# Design review: a minibinder against a HicB-like antitoxin

The target is a HicB-like antitoxin of toxin-antitoxin system domain-containing protein from Paenibacillus; the sequence shown may be one domain of it.

Target sequence: MSKDIEYYMNLPYTIEITKRNDGDGIYYFARVEELSGCHTDAPTIAEVIAELEEIQRDYLEIKLESGAEIIEPNEDLPSGQIPLRMPKTMHKQLLNAAKKEGVSANQFAVVHLAQALGIPGNTVGEKLKL

Starting binder, 90 residues: EEEEELEEVVESLLERLEDFIKYLIENSDDDEKVDLKILYRIVKRFKGRKGDSKRSLRSLLEFAKSLNLEEVEEFVEEMLEELEAAKERQ

Modelled complex:
């Protein structure tokens, strides 16, 4: 098989590490950005990186065994994330509108951006699992 | 000693969660089975953790949310409520 577990483990996936404090102490959260559900946390950066590698391997092995689709990183595309700033009153209106439709503010914004960009709604829904 | 009693509560909760996920794997559509199997493996890893009981349950809630497993989300939220109640009795 040309795409085995080692093929995927050597792909340039994006790793995000965040320092957190829940009031019970400082710890680190790590995730593989392209792989939904591929994350973990630990008391130190070294531990969270080691644990994430193990979680990522389990995640990918289970998907390979099941024949499920595995998303590969795309180095030529931007992350899909931008920090958005807006007037406070517009932000309140966004939250209220999203609540009325029963979706997150992010989902509301993405759908409407897709319409403004001329992107078919089913394409956005497939990416967001809509 | 109080931390040891809470760890025993968490160990019991994690065993209940493991059993619940195993049940869901046996009774779910193929689409959810993959994500449930991933979470099942993660729960087994977390049973080996010590000293971070609340963080572990919060982490498992995050897994359930990120995998869009609503029934597991509700189950773990109840487990967190049980842990909070146990802490208040300590």

Every structure and every outcome below is computed from a model of the complex, and none has been confirmed by experiment.

## Helix 2 and helix 3, from Val34 to Leu67

As a variant of the working design, here still the starting binder, Val34→Ser + Lys54→Trp + Arg55→Pro + Arg58→Thr is predicted to be a far weaker binder of the target. The working design stays as it was. Val34, on helix 2, packs against the target's Lys63 and Ala68. On helix 3, Arg55 packs on Tyr27 and pairs with Asp41 of the target, Arg58 pairs with the target's Asp22, and Lys54 only grazes Asp24. The model cannot place the variant reliably, so there are no new contacts to compare. Two lost positive charges and a proline within a helix are plausible causes, but the four changes cannot be separated.

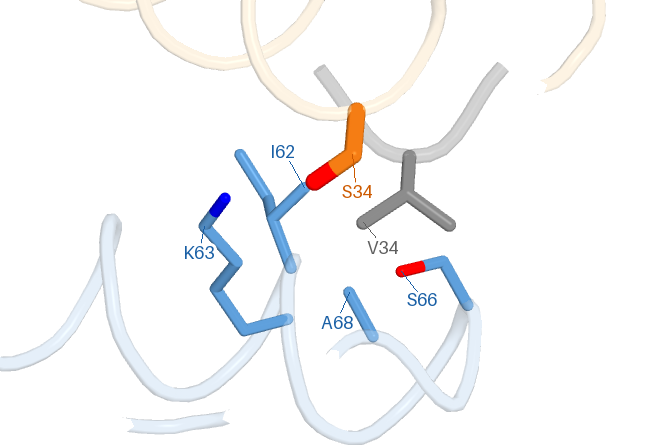
Val34→Ser in close-up, with the old side chain gray, the new one orange and the target's Ile62, Lys63, Ser66 and Ala68 blue. The close-ups each come from a single predicted structure, whose polar contacts are dashed; a bond that most other predictions lack is treated as absent in the text.

Against the target, the Arg55→Phe + Phe63→Val + Leu67→Glu variant is predicted to perform far worse than the working design, which is kept. All three positions lie on helix 3. Phe55 still packs on the target's Tyr27 but loses Asp41, where Arg55 had both a salt bridge and a hydrogen bond to the backbone. Val63 keeps Phe63's packing on the target's His39, and Glu67 even gains hydrogen bonds to Ser36 and the Gly37 backbone. The likeliest weak point is residue 55, since an aromatic ring cannot replace a positive charge beside Asp41.

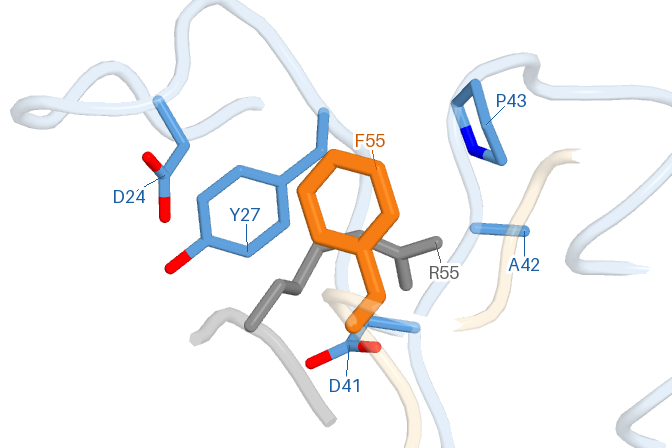
Arg55→Phe in close-up, beside the target's Asp24, Tyr27, Asp41, Ala42 and Pro43.

With Val34→Ala + Ile38→Lys + Ser66→Thr, the binder is expected to bind far less tightly, and the working design does not change. Ile38 sits one helical turn after Val34 and packs on the target's Tyr59, Ile62 and Lys63. Ser66, on helix 3, makes a side-chain hydrogen bond to the target's His39 and a backbone one to Ser36. The variant again has no dependable pose. Lys38 would put a positive charge near the target's Lys63, a probable source of repulsion, though the smaller Ala34 may contribute.

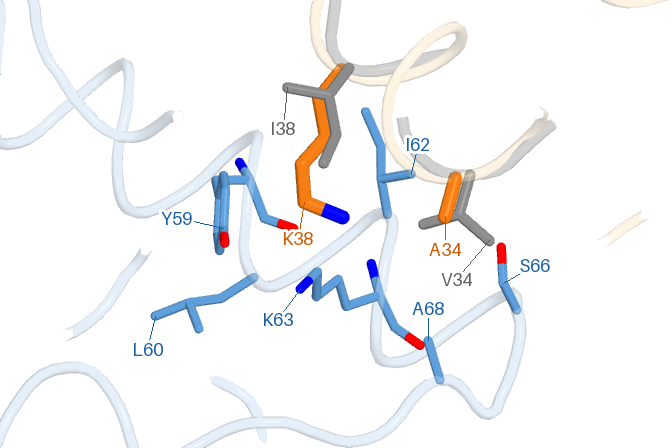
Ile38→Lys and Val34→Ala, with the variant laid onto the earlier design's pose, near the target's Tyr59, Leu60, Ile62, Lys63, Ser66 and Ala68.

## The polar rim and the Asp41 strand

As far as binding the target goes, Asp29→Glu + Arg58→Lys + Ser66→Ala + Asn68→Gly is predicted to be detrimental, and the working design stands. Residues 29 and 68 are in loops and have no steady contact before or after. Lys58 only brushes the target's Asp22, where Arg58 had a salt bridge. Ala66 keeps the backbone hydrogen bond to the target's Ser36 but has no side-chain group to bond with His39. The weaker polar contacts at 58 and 66 may together account for the loss.

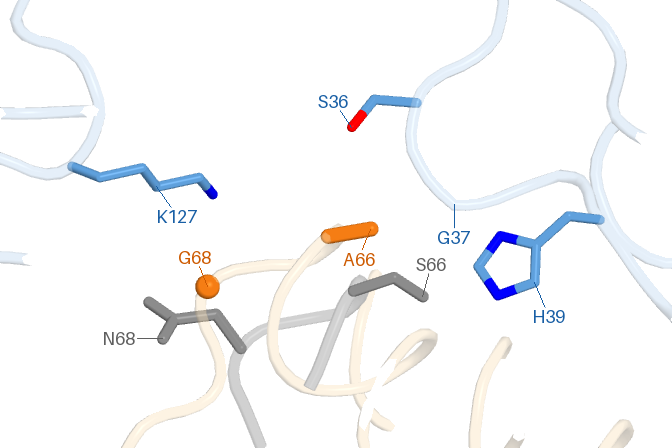
Ser66→Ala and Asn68→Gly in close-up, with the target's Ser36, Gly37, His39 and Lys127.

Predicted binding of this binder to the target, given Arg49→Tyr + Arg55→Tyr + Glu62→Tyr, drops sharply, so none of the three is kept. Arg49, in the loop between helices 2 and 3, pairs with the target's Asp41 and Glu51; Tyr49 has no steady contact. Tyr55 packs broadly, on Tyr27, Asp41, Ala42 and Pro43 of the target. Tyr62 trades Glu62's salt bridge with the target's Arg20 for a hydrogen bond to Tyr27, while still packing on Phe29. Extra aromatic contact apparently does not make up for three lost charges.

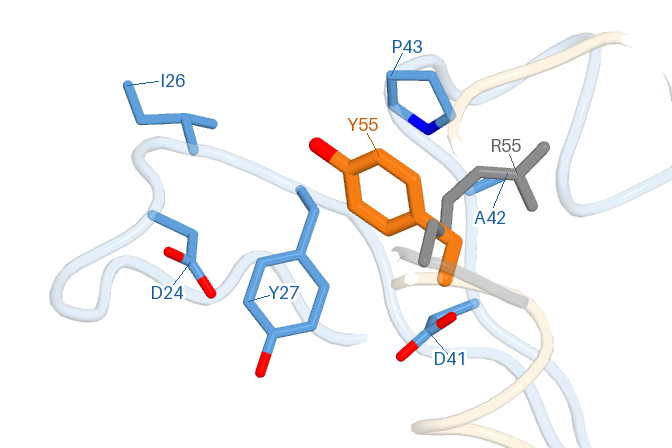
Arg55→Tyr in close-up, with the old binder laid onto the new pose, around the target's Asp24, Ile26, Tyr27, Asp41, Ala42 and Pro43.

As a variant of the working design, Arg49→Lys + Asp52→Asn + Lys54→Gln is predicted to be about as effective a binder of the target. It is not carried forward. Lys49 keeps the salt bridge with the target's Glu51 but gives up Asp41. Asn52 and Gln54 lose only the faint touches their predecessors had on the target's Pro43 and Asp24. Elsewhere, Arg55 loses its hydrogen bond to the Asp41 backbone and Arg58 its salt bridge with Asp22. Retaining a positive charge at 49 probably helps, but the contacts do not fully explain why so many losses cost so little.

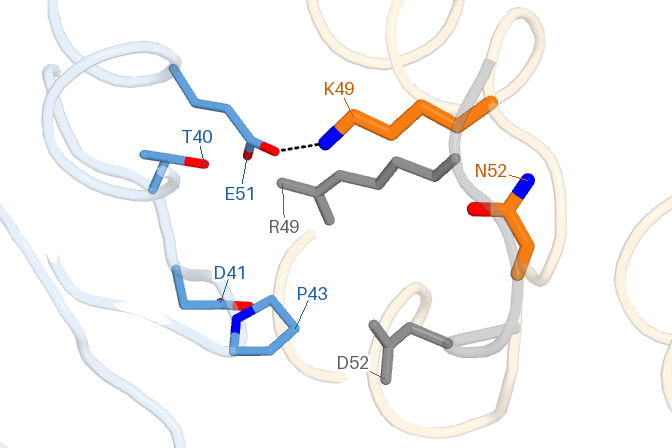
Arg49→Lys and Asp52→Asn in close-up, with the target's Thr40, Asp41, Pro43 and Glu51.

## Ile38 and its surroundings

Against the target, the Asp35→Thr + Ile38→Leu + Arg49→Glu + Ser59→Asn variant is predicted to perform far worse than the working design, which remains in place. No trustworthy pose emerges, so what replaces the old contacts is unknown. Those at stake are Ile38's packing on the target's Tyr59, Ile62 and Lys63, Arg49's salt bridges with Asp41 and Glu51, and Ser59's hydrogen bond to Asp41. Glu49 is the most suspect change, because it sets a negative charge beside two acidic target residues. Whether Leu38 would be tolerated alone is left open.

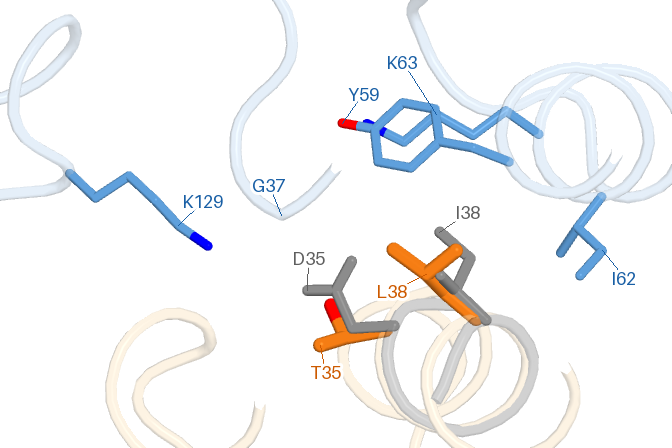
Ile38→Leu and Asp35→Thr, with the variant laid onto the earlier design's pose, near the target's Gly37, Tyr59, Ile62, Lys63 and Lys129.

With Lys54→Glu + Ser66→Ala + Leu83→Val, the binder is expected to bind less tightly, and the working design is retained. Leu83, on helix 4, has no steady contact with the target in either form. Glu54 loses Lys54's light touch on the target's Asp24, and Ala66 again lacks the side-chain bond to His39. Arg55 and Arg58 lose the same two contacts as in the previous round with Lys49, where predicted binding held, so those losses alone are a poor explanation. A negative charge at 54, near Asp24, may be part of the cause.

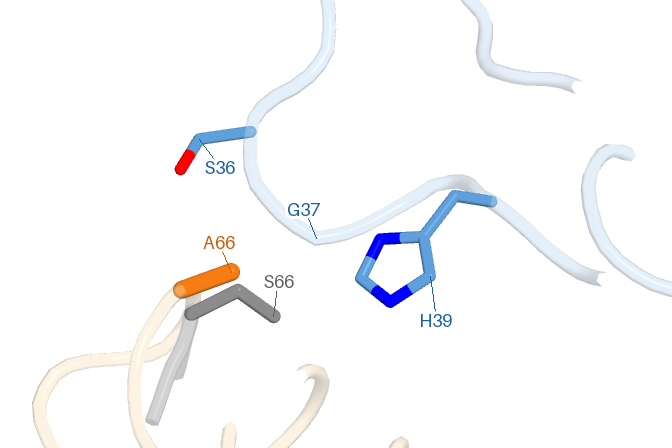
Ser66→Ala in close-up, with the target's Ser36, Gly37 and His39.

As far as binding the target goes, Lys37→Arg + Ile38→Arg + Arg58→Asp + Leu67→Ala is predicted to be strongly detrimental, and nothing is carried forward. The complex cannot be modelled with confidence. Arg38 would replace a greasy side chain with a positive charge near the target's Lys63, and Asp58 would bring a negative charge toward Asp22. Both probably repel. Leu67, which packs on the target's Gly37 from the end of helix 3, is also cut back, so the blame is shared.

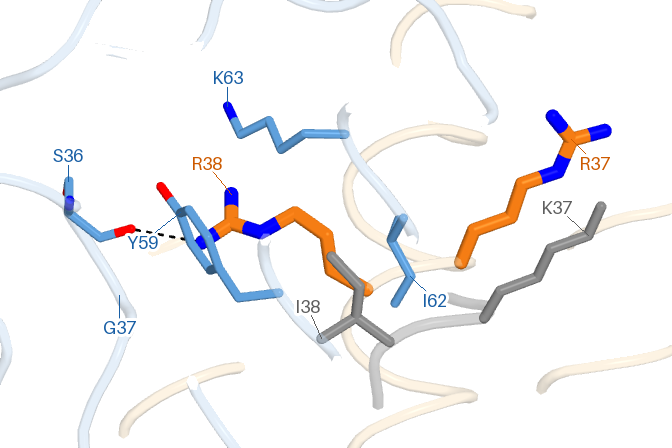
Ile38→Arg and Lys37→Arg in close-up, with the target's Ser36, Gly37, Tyr59, Ile62 and Lys63.

## The middle of helix 3

Predicted binding of this binder to the target, given Arg58→Lys + Ser59→Met + Phe63→Ile, rises. All three changes enter the working design. Ser59 made one hydrogen bond to the target's Asp41; Met59 packs across Phe29, His39, Thr40 and Asp41. Ile63 touches Gly37 as well as His39, and Lys58 pairs with the target's Asp24 instead of Asp22. Arg55 loses its hydrogen bond to the Asp41 backbone, and Ser66 now bonds to the Gly37 backbone instead of His39. The added nonpolar contact from Met59 is a reasonable explanation, though no variant isolates it.

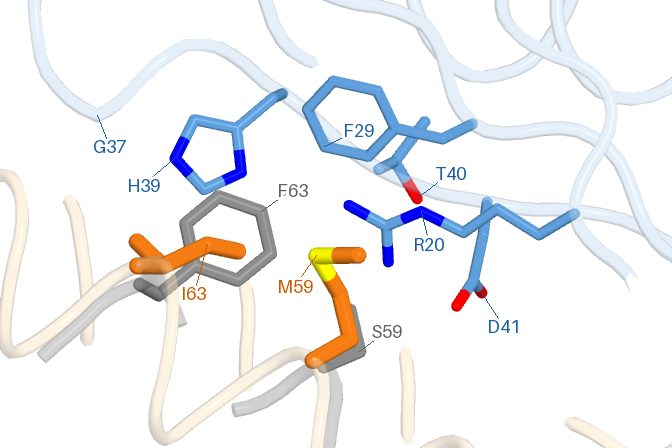
Ser59→Met and Phe63→Ile in close-up, with the target's Arg20, Phe29, Gly37, His39, Thr40 and Asp41.

As a variant of the working design, Arg41→Lys + Ser66→Ala + Gln90→Leu is predicted to be about as effective a binder of the target, and it is not adopted. Lys41, on helix 2, keeps the salt bridge with the target's Asp58 and loses only Arg41's packing on Ile62. Ala66 gives up the hydrogen bond to the Gly37 backbone. Residue 90, at the chain's end, has no steady contact. The preserved charge at 41 probably matters most here.

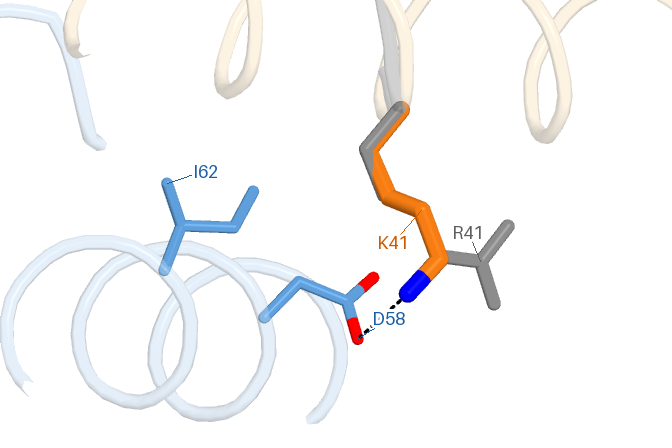
Arg41→Lys in close-up, with the old binder laid onto the new pose, beside the target's Asp58 and Ile62.

Against the target, the Phe46→Arg + Lys54→Tyr + Ile63→Tyr + Leu67→Val variant is predicted to perform far worse than the working design, which is unchanged. Arg46, on helix 2, gains a salt bridge with the target's Asp41, where Phe46 only skimmed Thr40 and Ile55. But Tyr63 no longer packs on His39, and Val67 moves from Gly37 to Ser36. Lys37 and Ile42 also lose their packing on the target's Ile62 and Ile55, and Arg49 its hydrogen bond to Thr40. One new charge pair seems not to offset this lost packing.

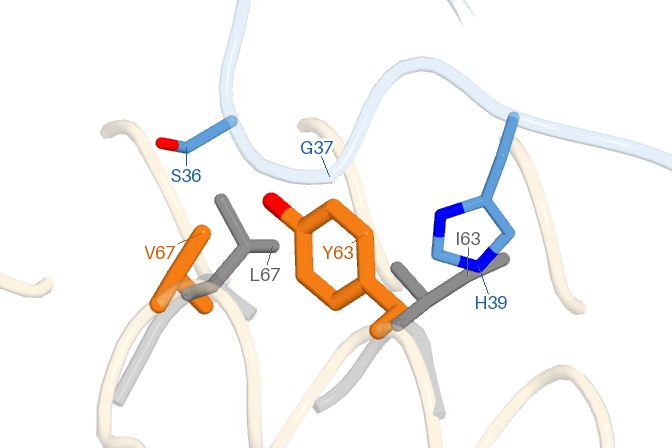
Ile63→Tyr and Leu67→Val in close-up, with the old binder laid onto the new pose, near the target's Ser36, Gly37 and His39.

## Residue 46 and the neighbouring strand

With Glu1→Ser + Val10→Ala + Asp30→Gly + Phe46→Tyr, the binder is expected to bind more tightly, and all four changes join the working design. Residues 1, 10 and 30 have no steady contact with the target before or after. Tyr46 makes a hydrogen bond to the target's Thr40, where Phe46 had only a marginal touch. Arg55 stops packing on Asp24 but keeps Tyr27 and Asp41. The polar group that tyrosine adds is a natural explanation, yet the other three changes were never tested apart from it.

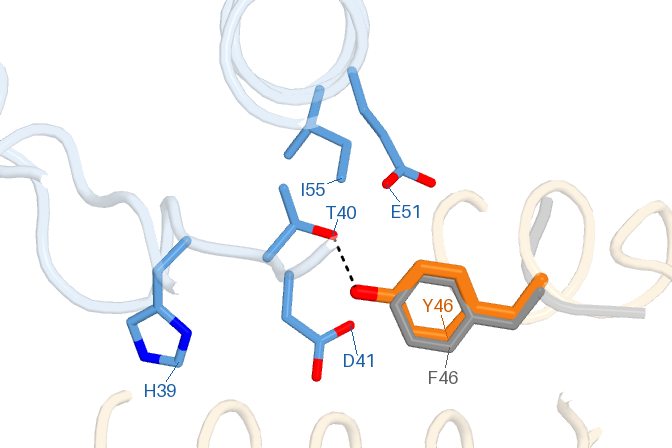
Phe46→Tyr in close-up, with the old binder laid onto the new pose, near the target's His39, Thr40, Asp41, Glu51 and Ile55.

As far as binding the target goes, Arg55→Asn + Met59→Asn + Asn68→Tyr is predicted to be strongly detrimental, and the working design holds. Asn55 merely grazes the target's Asp24 and Asp41, losing both the salt bridge and the packing on Tyr27. Asn59 still packs on Thr40 and Asp41 but no longer reaches Phe29. Tyr68 swaps faint touches on Ser104, Asn106 and Lys129 for one on Leu130. Asparagine is shorter than arginine and uncharged, which probably hurts at 55; the share due to residue 59 is unclear.

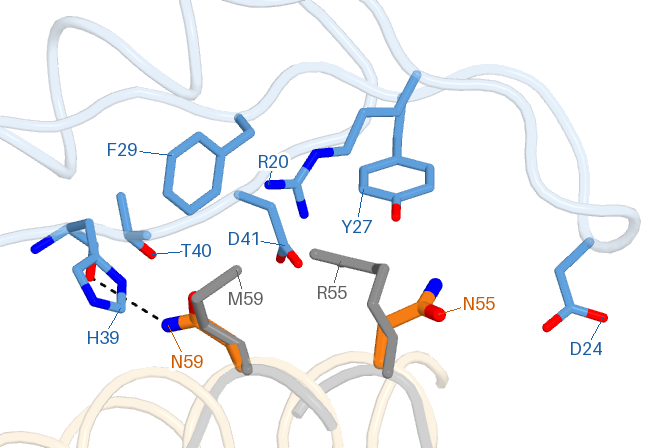
Met59→Asn and Arg55→Asn in close-up, with the target's Arg20, Asp24, Tyr27, Phe29, His39, Thr40 and Asp41.

Predicted binding of this binder to the target, given Asp31→Ser + Arg41→Tyr + Arg55→Leu + Leu67→Asp, falls steeply, and the working design carries on without them. Leu55 still packs on the target's Tyr27 and Asp41, and Tyr41 on Asp58 and Ile62, but both salt bridges are gone. Asp67 exchanges packing on Gly37 for a hydrogen bond to Ser36. Arg49 also loses its salt bridge with Glu51. Contact without charge is probably not enough on this acidic surface.

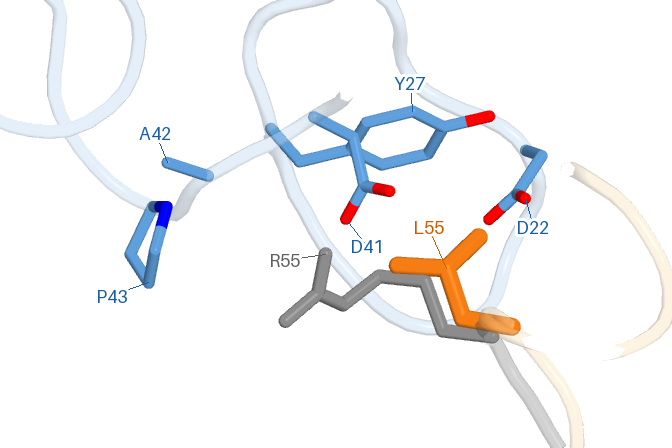
Arg55→Leu in close-up, with the target's Asp22, Tyr27, Asp41, Ala42 and Pro43.

## The charged pairs and the helix 3 edge

As a variant of the working design, Ile38→Asn + Arg45→Thr + Glu62→Met + Asn68→Thr is predicted to be a far weaker binder of the target, and it is set aside. Asn38 keeps Tyr59 but loses the target's Ile62 and Lys63. Thr45 barely meets Glu51 and Glu54, where Arg45 had salt bridges with Glu54 and Asp58. Met62 packs on Phe29 but drops the salt bridge with Arg20. The variant loses nonpolar packing and charge pairing at once, a likely but undivided cause.

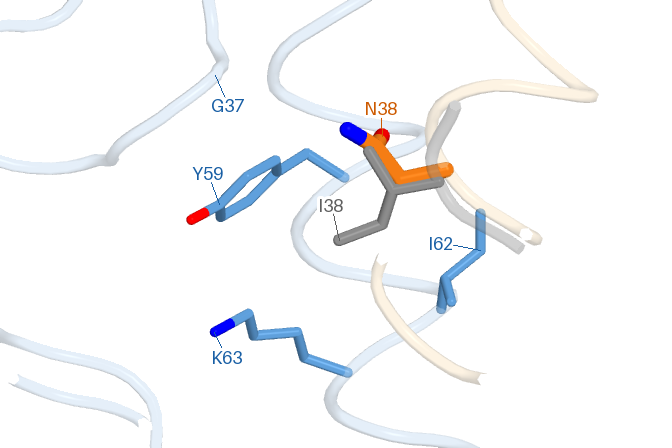
Ile38→Asn in close-up, with the target's Gly37, Tyr59, Ile62 and Lys63.

Against the target, the Arg55→Lys + Glu62→Arg + Asn68→Glu variant is predicted to perform worse than the working design, which stays. Lys55 retains the positive charge and the packing on the target's Tyr27, but not the contact with Asp41. Arg62 packs on Phe29 and His39, yet sits close to the target's Arg20. That like-charge pairing is a probable penalty, alongside the lost salt bridge at 55.

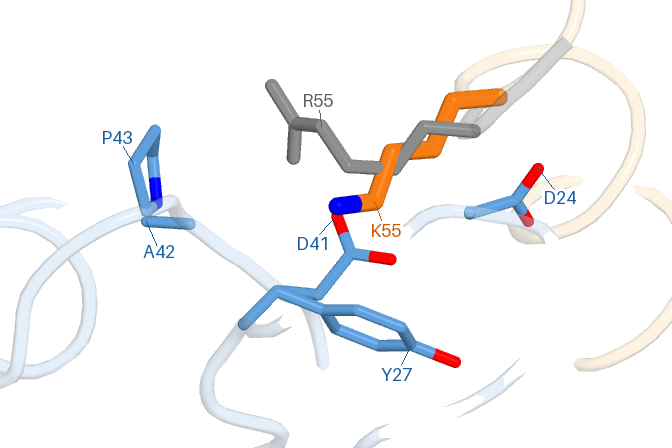
Arg55→Lys in close-up, with the target's Asp24, Tyr27, Asp41, Ala42 and Pro43.

With Asp35→Glu + Glu62→Ala + Leu67→Ile, the binder is expected to bind less tightly, and the working design is not altered. Glu35, on helix 2, gains a salt bridge with the target's Lys63. Ala62 loses the one with Arg20 and barely reaches His39, while Ile67 packs on Ser36 instead of Gly37. The lost charge at 62 probably outweighs the gain at 35, though the shift at 67 may add to it.

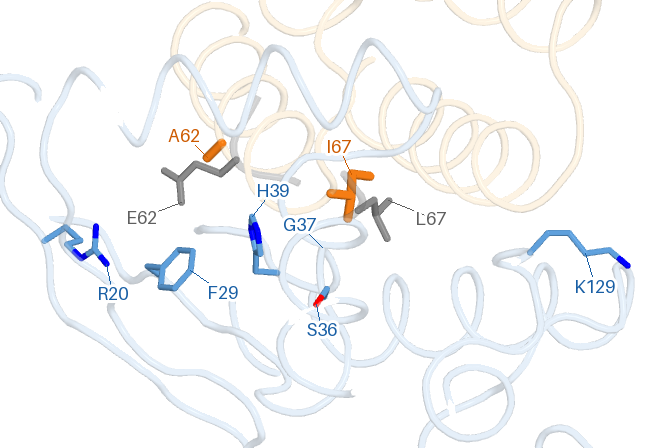
Leu67→Ile and Glu62→Ala in close-up, with the target's Arg20, Phe29, Ser36, Gly37, His39 and Lys129.

## The final design

The best design is therefore the working design that came out of the round with Phe46→Tyr. It differs from the starting binder by Glu1→Ser, Val10→Ala, Asp30→Gly, Phe46→Tyr, Arg58→Lys, Ser59→Met and Phe63→Ile, and is predicted to bind far better than the start.

Final binder: SEEEELEEVAESLLERLEDFIKYLIENSDGDEKVDLKILYRIVKRYKGRKGDSKRSLKMLLEIAKSLNLEEVEEFVEEMLEELEAAKERQ

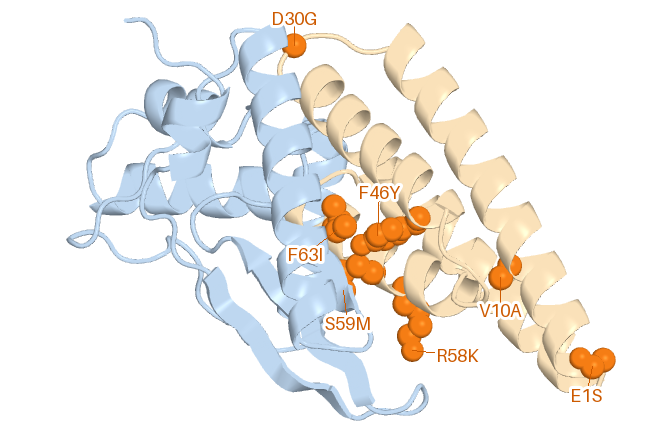
The whole final complex, with the target pale blue, the binder pale orange and the side chains that differ from the start as orange spheres.

## What this target wants from a binder

The predictions favor a binder that meets the target's acidic surface with positive charge. Residue 55 is the clearest case: proline, phenylalanine, tyrosine, asparagine, leucine and lysine all appear in weaker variants, and arginine is the only side chain seen pairing with Asp41. Positions 41 and 49 look more forgiving, since lysine appears at each in a variant that holds level, while tyrosine at either, or glutamate at 49, appears only in much weaker ones. Arg45 is best kept too, on the evidence of a single mixed round. At 58, lysine can serve when it reaches Asp24.

Glu62 answers the target's Arg20, and the predictions favor keeping it: tyrosine, methionine, arginine and alanine all come with losses.

Nonpolar side chains are favored at 34 and 38, near the target's Lys63. Every replacement tried there comes with a large predicted loss, but always in company, so even the leucine result at 38 is not a verdict on leucine. On helix 3, methionine at 59 and isoleucine at 63 belong to the best design, as does leucine at 67, where no substitute has yet appeared in a variant that holds level. Tyrosine at 46 is favored for its hydrogen bond to Thr40. Ser66 is less certain: alanine there accompanies two losses and one level result.

What to avoid, then, is acid facing Asp41 and Glu51, added positive charge near Lys63 or Arg20, and trading a salt bridge for packing alone. Because changes came in groups, testing them singly at 38, 59 and 67 would teach the most.